Editing a nanobody against 3-ketosteroid 9alpha-monooxygenase subunit A

The target was 3-ketosteroid 9alpha-monooxygenase subunit A from Nocardiaceae, or possibly one domain of it: MTAVETGWHCLGPAEDYRDGRPHPIEAFGTKLVAFADRRGEIRILDARCPHMGGDLSYGSVVGDTLDCPIHRWRWDGNGEAAGGSPHPTPTRAWPTLERDHLLFVWHDPEDGPAPSNPR

The binder started as this nanobody: EVQLVESGGGLVQAGGSLRLFCAASGFTFSNYNMAWLRQAPGKRREWVAYIDTKGRTLYADSVRDRFTISRDNAKNTVSLQMNSLKPEDTAIYFCAAWLIEVRGGTIILDGGYHWGQGTQVTVSS

The site combined target strands, which presented Cys10, Leu11, Ile25 and Leu102, with nearby residues such as Pro13, Phe28 and the acidic Asp16 and Asp100. The binder's CDR3 loop ran along the strand at target Pro24 and Glu26, pairing backbone to backbone, while CDR2 and the framework covered the patch around target Pro13 and Leu102. Residues are numbered sequentially along each chain, without an antibody numbering scheme.

All structures and outcomes here were computed rather than measured, so real binding may differ. Each candidate was made from the parent sequence, meaning the best design up to that point, and compared with it.

The first candidate carried T106Y, in CDR3, where the threonine rested on target Pro24, Ile25 and Glu26. The modelled interaction got weaker. The tyrosine left Ile25 and reached out to form hydrogen bonds with target Lys31 and Tyr58. Those bonds apparently did not make up for losing a compact residue beside the strand.

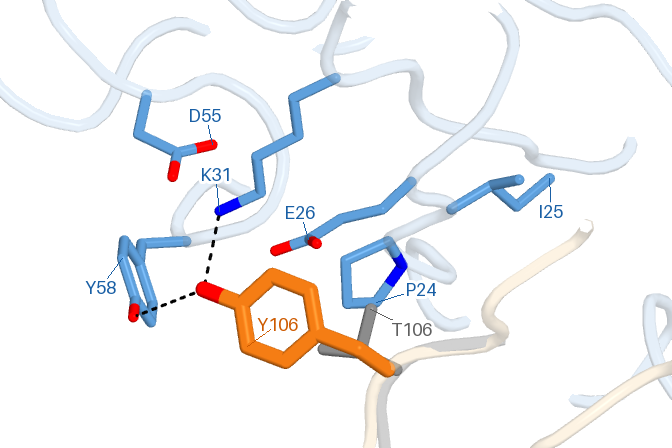
T106Y near target Pro24, Ile25, Glu26, Lys31 and Tyr58, with the old side chain in gray, the new one in orange and target residues in blue. Dashes in these pictures mark polar contacts in a single prediction; a bond that most other predictions lack is treated as absent in the text.

Next door, I107V shortened an isoleucine that touched target Tyr17 and Ile25 and made backbone hydrogen bonds to Pro24 and Glu26. Predicted binding was about the same, and the edit was not kept. Valine held on to Ile25 and the backbone bonds but no longer reached Tyr17, which suggests that this contact added little.

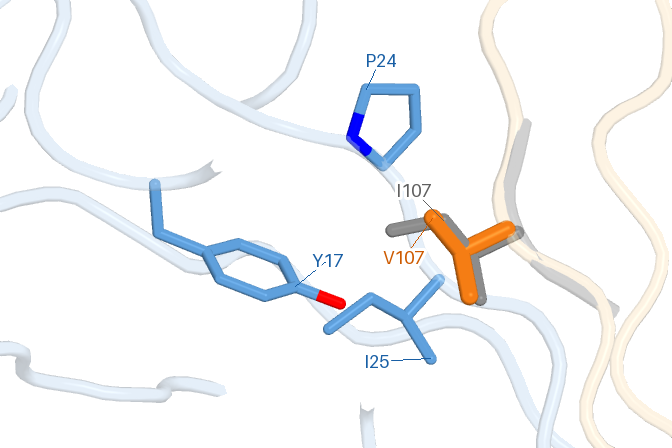
I107V beside target Tyr17, Pro24 and Ile25.

Another candidate combined I100N and T106K in CDR3. Binder Ile100 had leaned on target Leu11, and Thr106 on the stretch from Pro24 to Glu26. The pair was predicted to bind far worse. No reliable pose emerged, so there were no new contacts to read. A polar amide facing leucine or a long, charged replacement for threonine could each have been responsible.

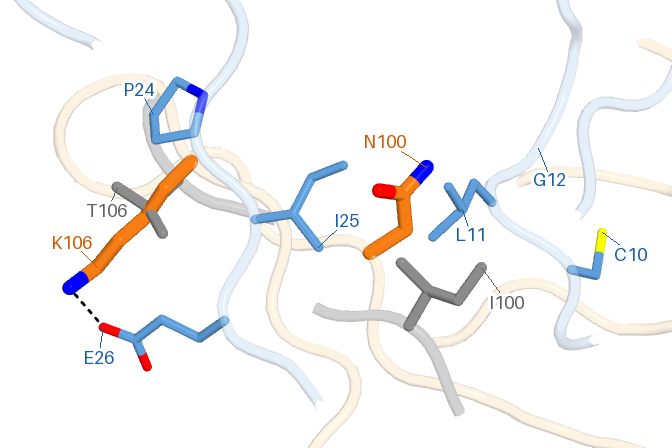
I100N and T106K with target Cys10 to Gly12 and Pro24 to Glu26.

In CDR2, Y50W and L58Y enlarged two residues that both lay against target Pro13 and Leu102, with Leu58 also meeting His101. The modelled interaction became much weaker, and the binder could not be placed with confidence. Two bulkier side chains may have crowded the same patch, though neither was tried alone.

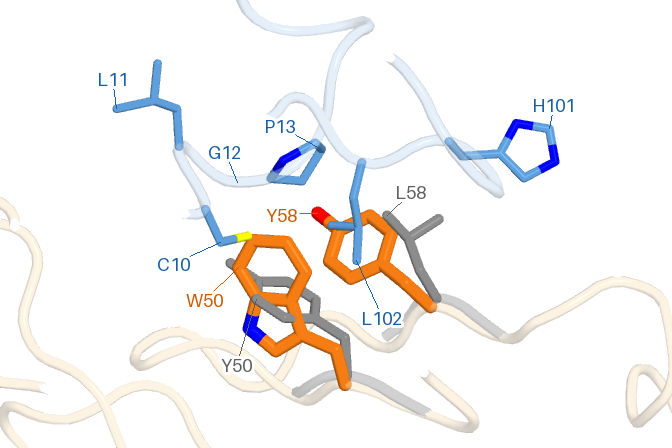
Y50W and L58Y laid onto the parent's pose, near target Pro13, His101 and Leu102.

T106G removed the side chain that sat on target Pro24, Ile25 and Glu26. This candidate was predicted to bind worse. Glycine only grazed Pro24, and elsewhere binder Trp47 traded target Asp100 for Cys10. The edit probably cost local packing and may also have loosened the loop next to its backbone pairing.

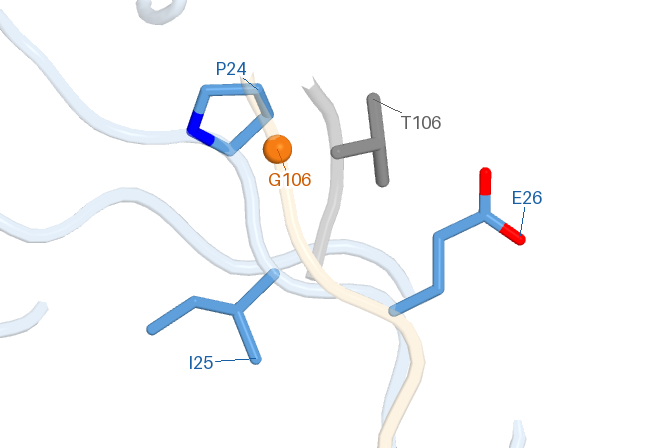
T106G beside target Pro24, Ile25 and Glu26.

Further along CDR3, L109N replaced a leucine that nestled among target His9, Ala27 and Phe28 while its backbone bonded to Glu26. Predicted binding fell sharply, leaving no trustworthy pose. Asparagine is close to leucine in size but polar, so the likely cause was the loss of hydrophobic packing in a largely nonpolar spot.

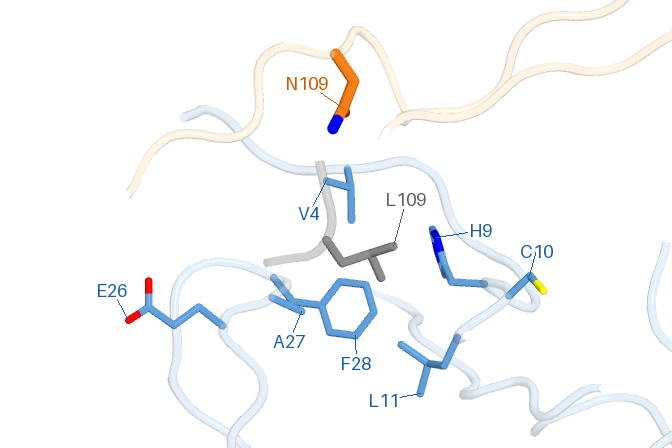
L109N laid onto the parent's pose, among target His9, Leu11, Ala27 and Phe28.

W98Q and I107T came together in CDR3. Binder Trp98 had covered target Cys10, and Ile107 had touched Tyr17 and Ile25. The result was a weaker modelled interaction. Gln98 made a hydrogen bond to the Cys10 backbone, Thr107 kept its backbone pairing, and binder Arg45 gained a salt bridge to target Glu5. Both edited positions lost their packing, however, which plausibly outweighed the polar gains.

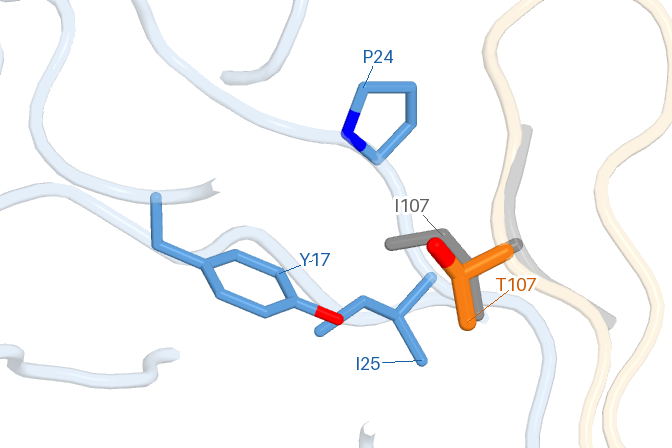
I107T beside target Tyr17, Pro24 and Ile25.

The next candidate paired Y50F, at the tyrosine on target Pro13 and Leu102, with L109D, at the leucine on His9, Ala27 and Phe28. It was predicted to bind worse. Phe50 kept the tyrosine's contacts, whereas Asp109 formed a hydrogen bond to His9 and let go of Ala27 and Phe28. That makes the aspartate the likelier culprit, although the contacts do not settle why this pair suffered less than L109N alone.

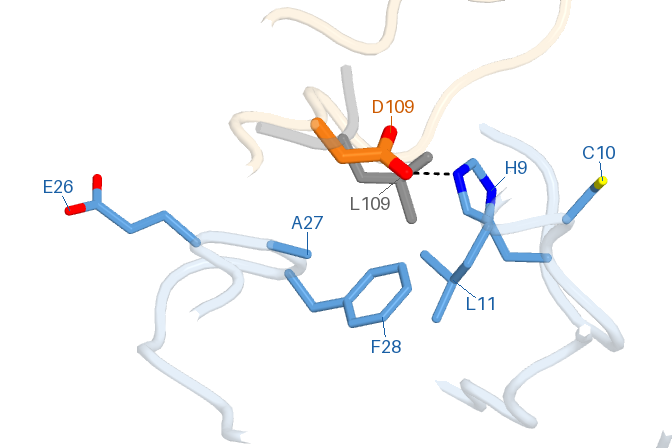
L109D among target His9, Glu26, Ala27 and Phe28.

I100L and D110L changed the CDR3 isoleucine on target Leu11 and an aspartate with no consistent target contact. The modelled interaction got stronger, and this candidate became the parent sequence. Leu100 still met Leu11, and Leu110 found no regular partner. Binder Trp47 moved from target Asp100 to Cys10, and binder Ile108 touched Glu26, but both shifts had also accompanied T106G. A better fit at Leu11 or one less negative charge near an acidic target might have helped; the two edits cannot be separated.

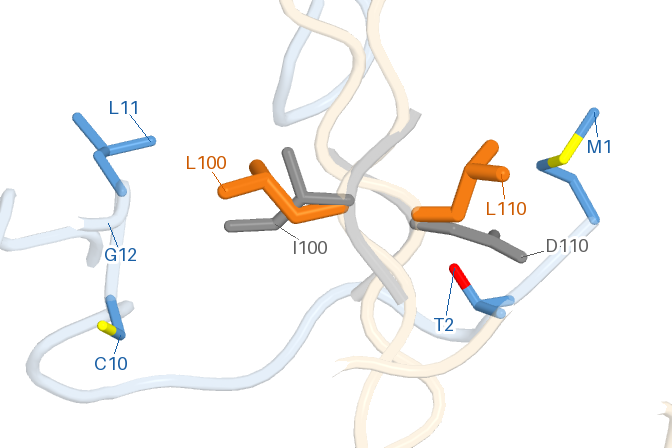
I100L and D110L with target Met1, Thr2, Cys10, Leu11 and Gly12.

On that background, L58V trimmed the CDR2 leucine touching target Pro13, His101 and Leu102. The candidate was predicted to bind better, so the edit joined the parent sequence. Valine kept the same partners. Elsewhere, binder Thr106 slipped off target Ile25 and binder Arg44 approached the like-charged target Arg99, neither an obvious benefit. The contacts leave the gain unexplained, though a shorter, stiffer side chain may have fitted more easily.

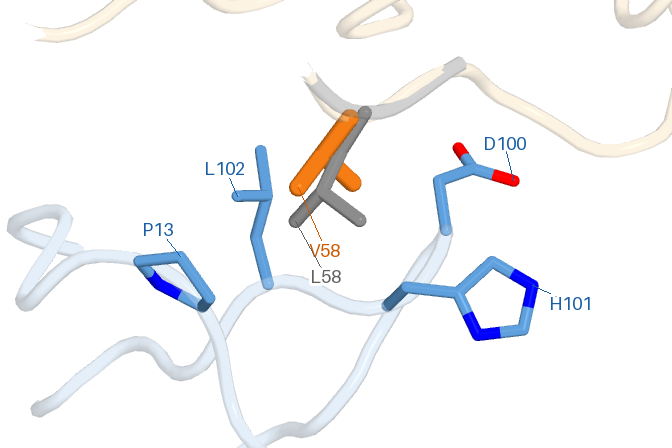
L58V against target Pro13, His101 and Leu102.

T106N replaced a threonine that now touched target Pro24 and Glu26. Predicted binding got worse. Asparagine stayed on Pro24 but exchanged packing against Glu26 for a hydrogen bond to it. As with tyrosine, a new polar contact seemed a poor substitute for threonine's small, branched shape, which generally suits an extended backbone.

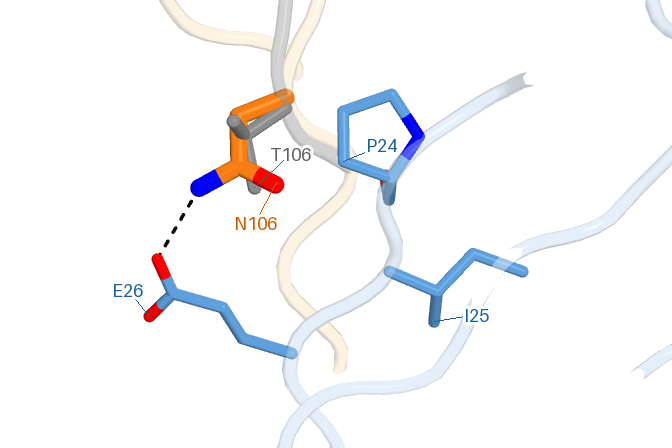
T106N beside target Pro24, Ile25 and Glu26.

T106F and L109M put hydrophobic residues in place of that same threonine and of the leucine on target His9, Ala27 and Phe28. Together they weakened the modelled interaction. Both kept the old contacts, with Phe106 adding target Lys31 and Met109 adding Leu11, so touching more of the target was not enough. The other results at position 106 cast suspicion on phenylalanine, but methionine's flexibility could also have carried a cost.

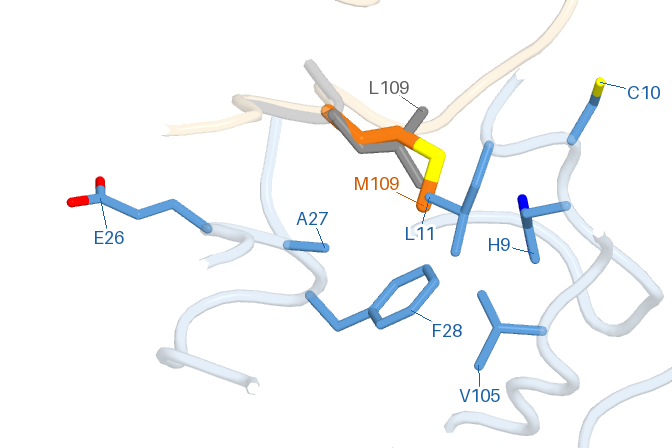
L109M among target His9, Leu11, Ala27 and Phe28.

Y50Q exchanged the CDR2 tyrosine, which in this parent sequence lay across target Gly12, Pro13 and Leu102, for glutamine. The candidate was predicted to bind far worse. Gln50 merely brushed Pro13 and Asp16, and the binder shifted on the target. Its Trp47 left target Cys10 and Phe104, and its Arg56 lost a salt bridge to Asp16. The aromatic ring had probably helped to seat the whole binder.

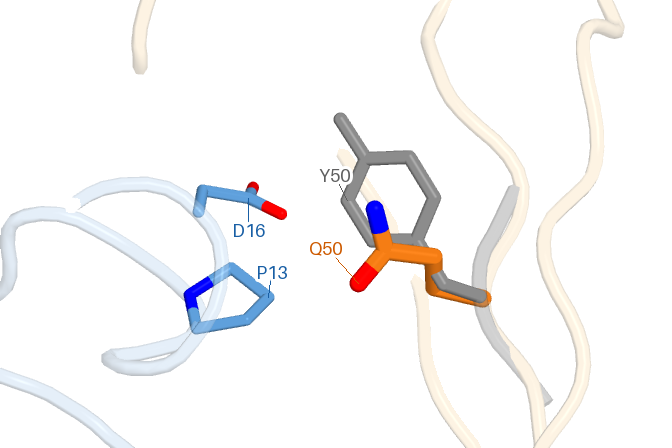
Y50Q near target Pro13 and Asp16, with the parent laid onto the new pose.

Y50N changed the same tyrosine, alongside H114M at a CDR3 histidine with no stable target contact. The modelled interaction got much weaker. Asn50 scarcely reached target Pro13, Met114 found no lasting partner, and the pose moved, taking binder Trp47 off target Cys10, Leu102 and Phe104. The resemblance to Y50Q points to the missing ring, although H114M was not tested separately.

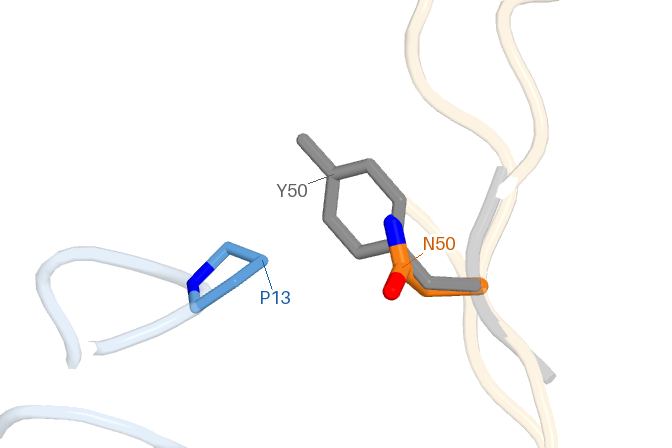
Y50N near target Pro13, with the parent laid onto the new pose.

In CDR1, N33A shortened an asparagine that had no consistent contact with the target. Predicted binding improved, and the edit was kept. Alanine had no steady contact either, but binder Tyr113 gained a hydrogen bond to the backbone of target Trp8, while binder Ile108 left Glu26. The effect was presumably indirect, perhaps from giving CDR3 room to settle.

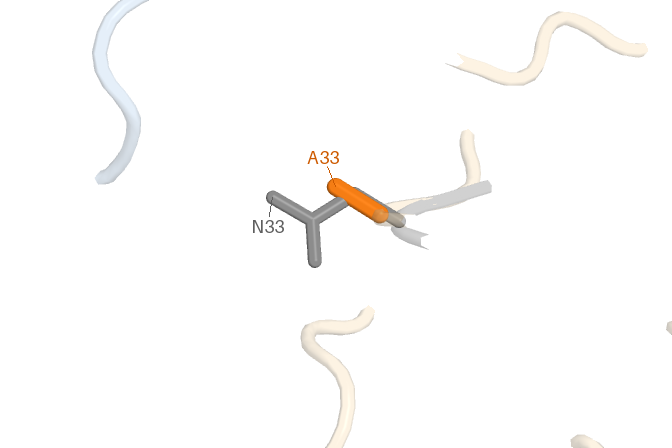
N33A, with no target residue close enough to be drawn.

The best design overall carried N33A, L58V, I100L and D110L, had a confidently modelled interface, and was predicted to bind far better than the starting nanobody: EVQLVESGGGLVQAGGSLRLFCAASGFTFSNYAMAWLRQAPGKRREWVAYIDTKGRTVYADSVRDRFTISRDNAKNTVSLQMNSLKPEDTAIYFCAAWLLEVRGGTIILLGGYHWGQGTQVTVSS

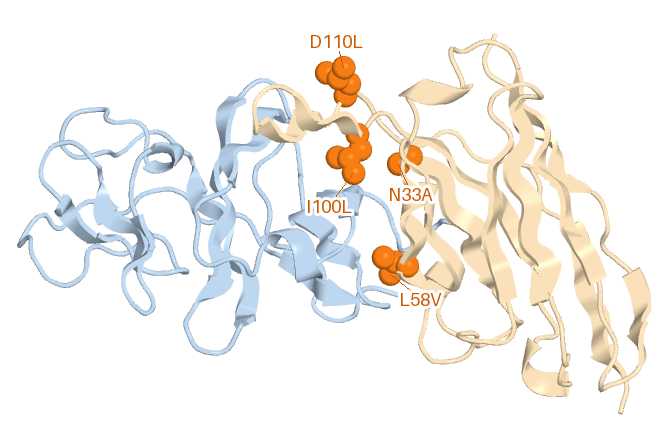
The final complex, with the target in pale blue, the binder in pale orange and the side chains changed from the start as orange spheres.

The predictions favored a binder that held two neighboring patches. Around target Pro13 and Leu102, they favored an aromatic ring at binder position 50, with tyrosine the best supported, and a compact valine at 58. Binder Trp47 packed alongside, and Arg56 paired with target Asp16. In CDR3, they favored backbone pairing with target Pro24 and Glu26, supported by threonine at 106, isoleucine or valine at 107, and leucine at 109. Binder Trp98, Leu100 and Tyr113 covered the target strand from Trp8 to Leu11. Away from direct contact, alanine was preferred at binder position 33, while leucine at 110 was supported only together with Leu100.

By the same predictions, the edits to avoid were polar amides at binder position 50, polar or charged residues at 109, enlarging 50 and 58 together, and making 98 and 107 polar together. Every candidate that replaced Thr106 also fared worse. Against this target, giving up well-fitted packing for a new hydrogen bond repeatedly went with a weaker modelled interaction.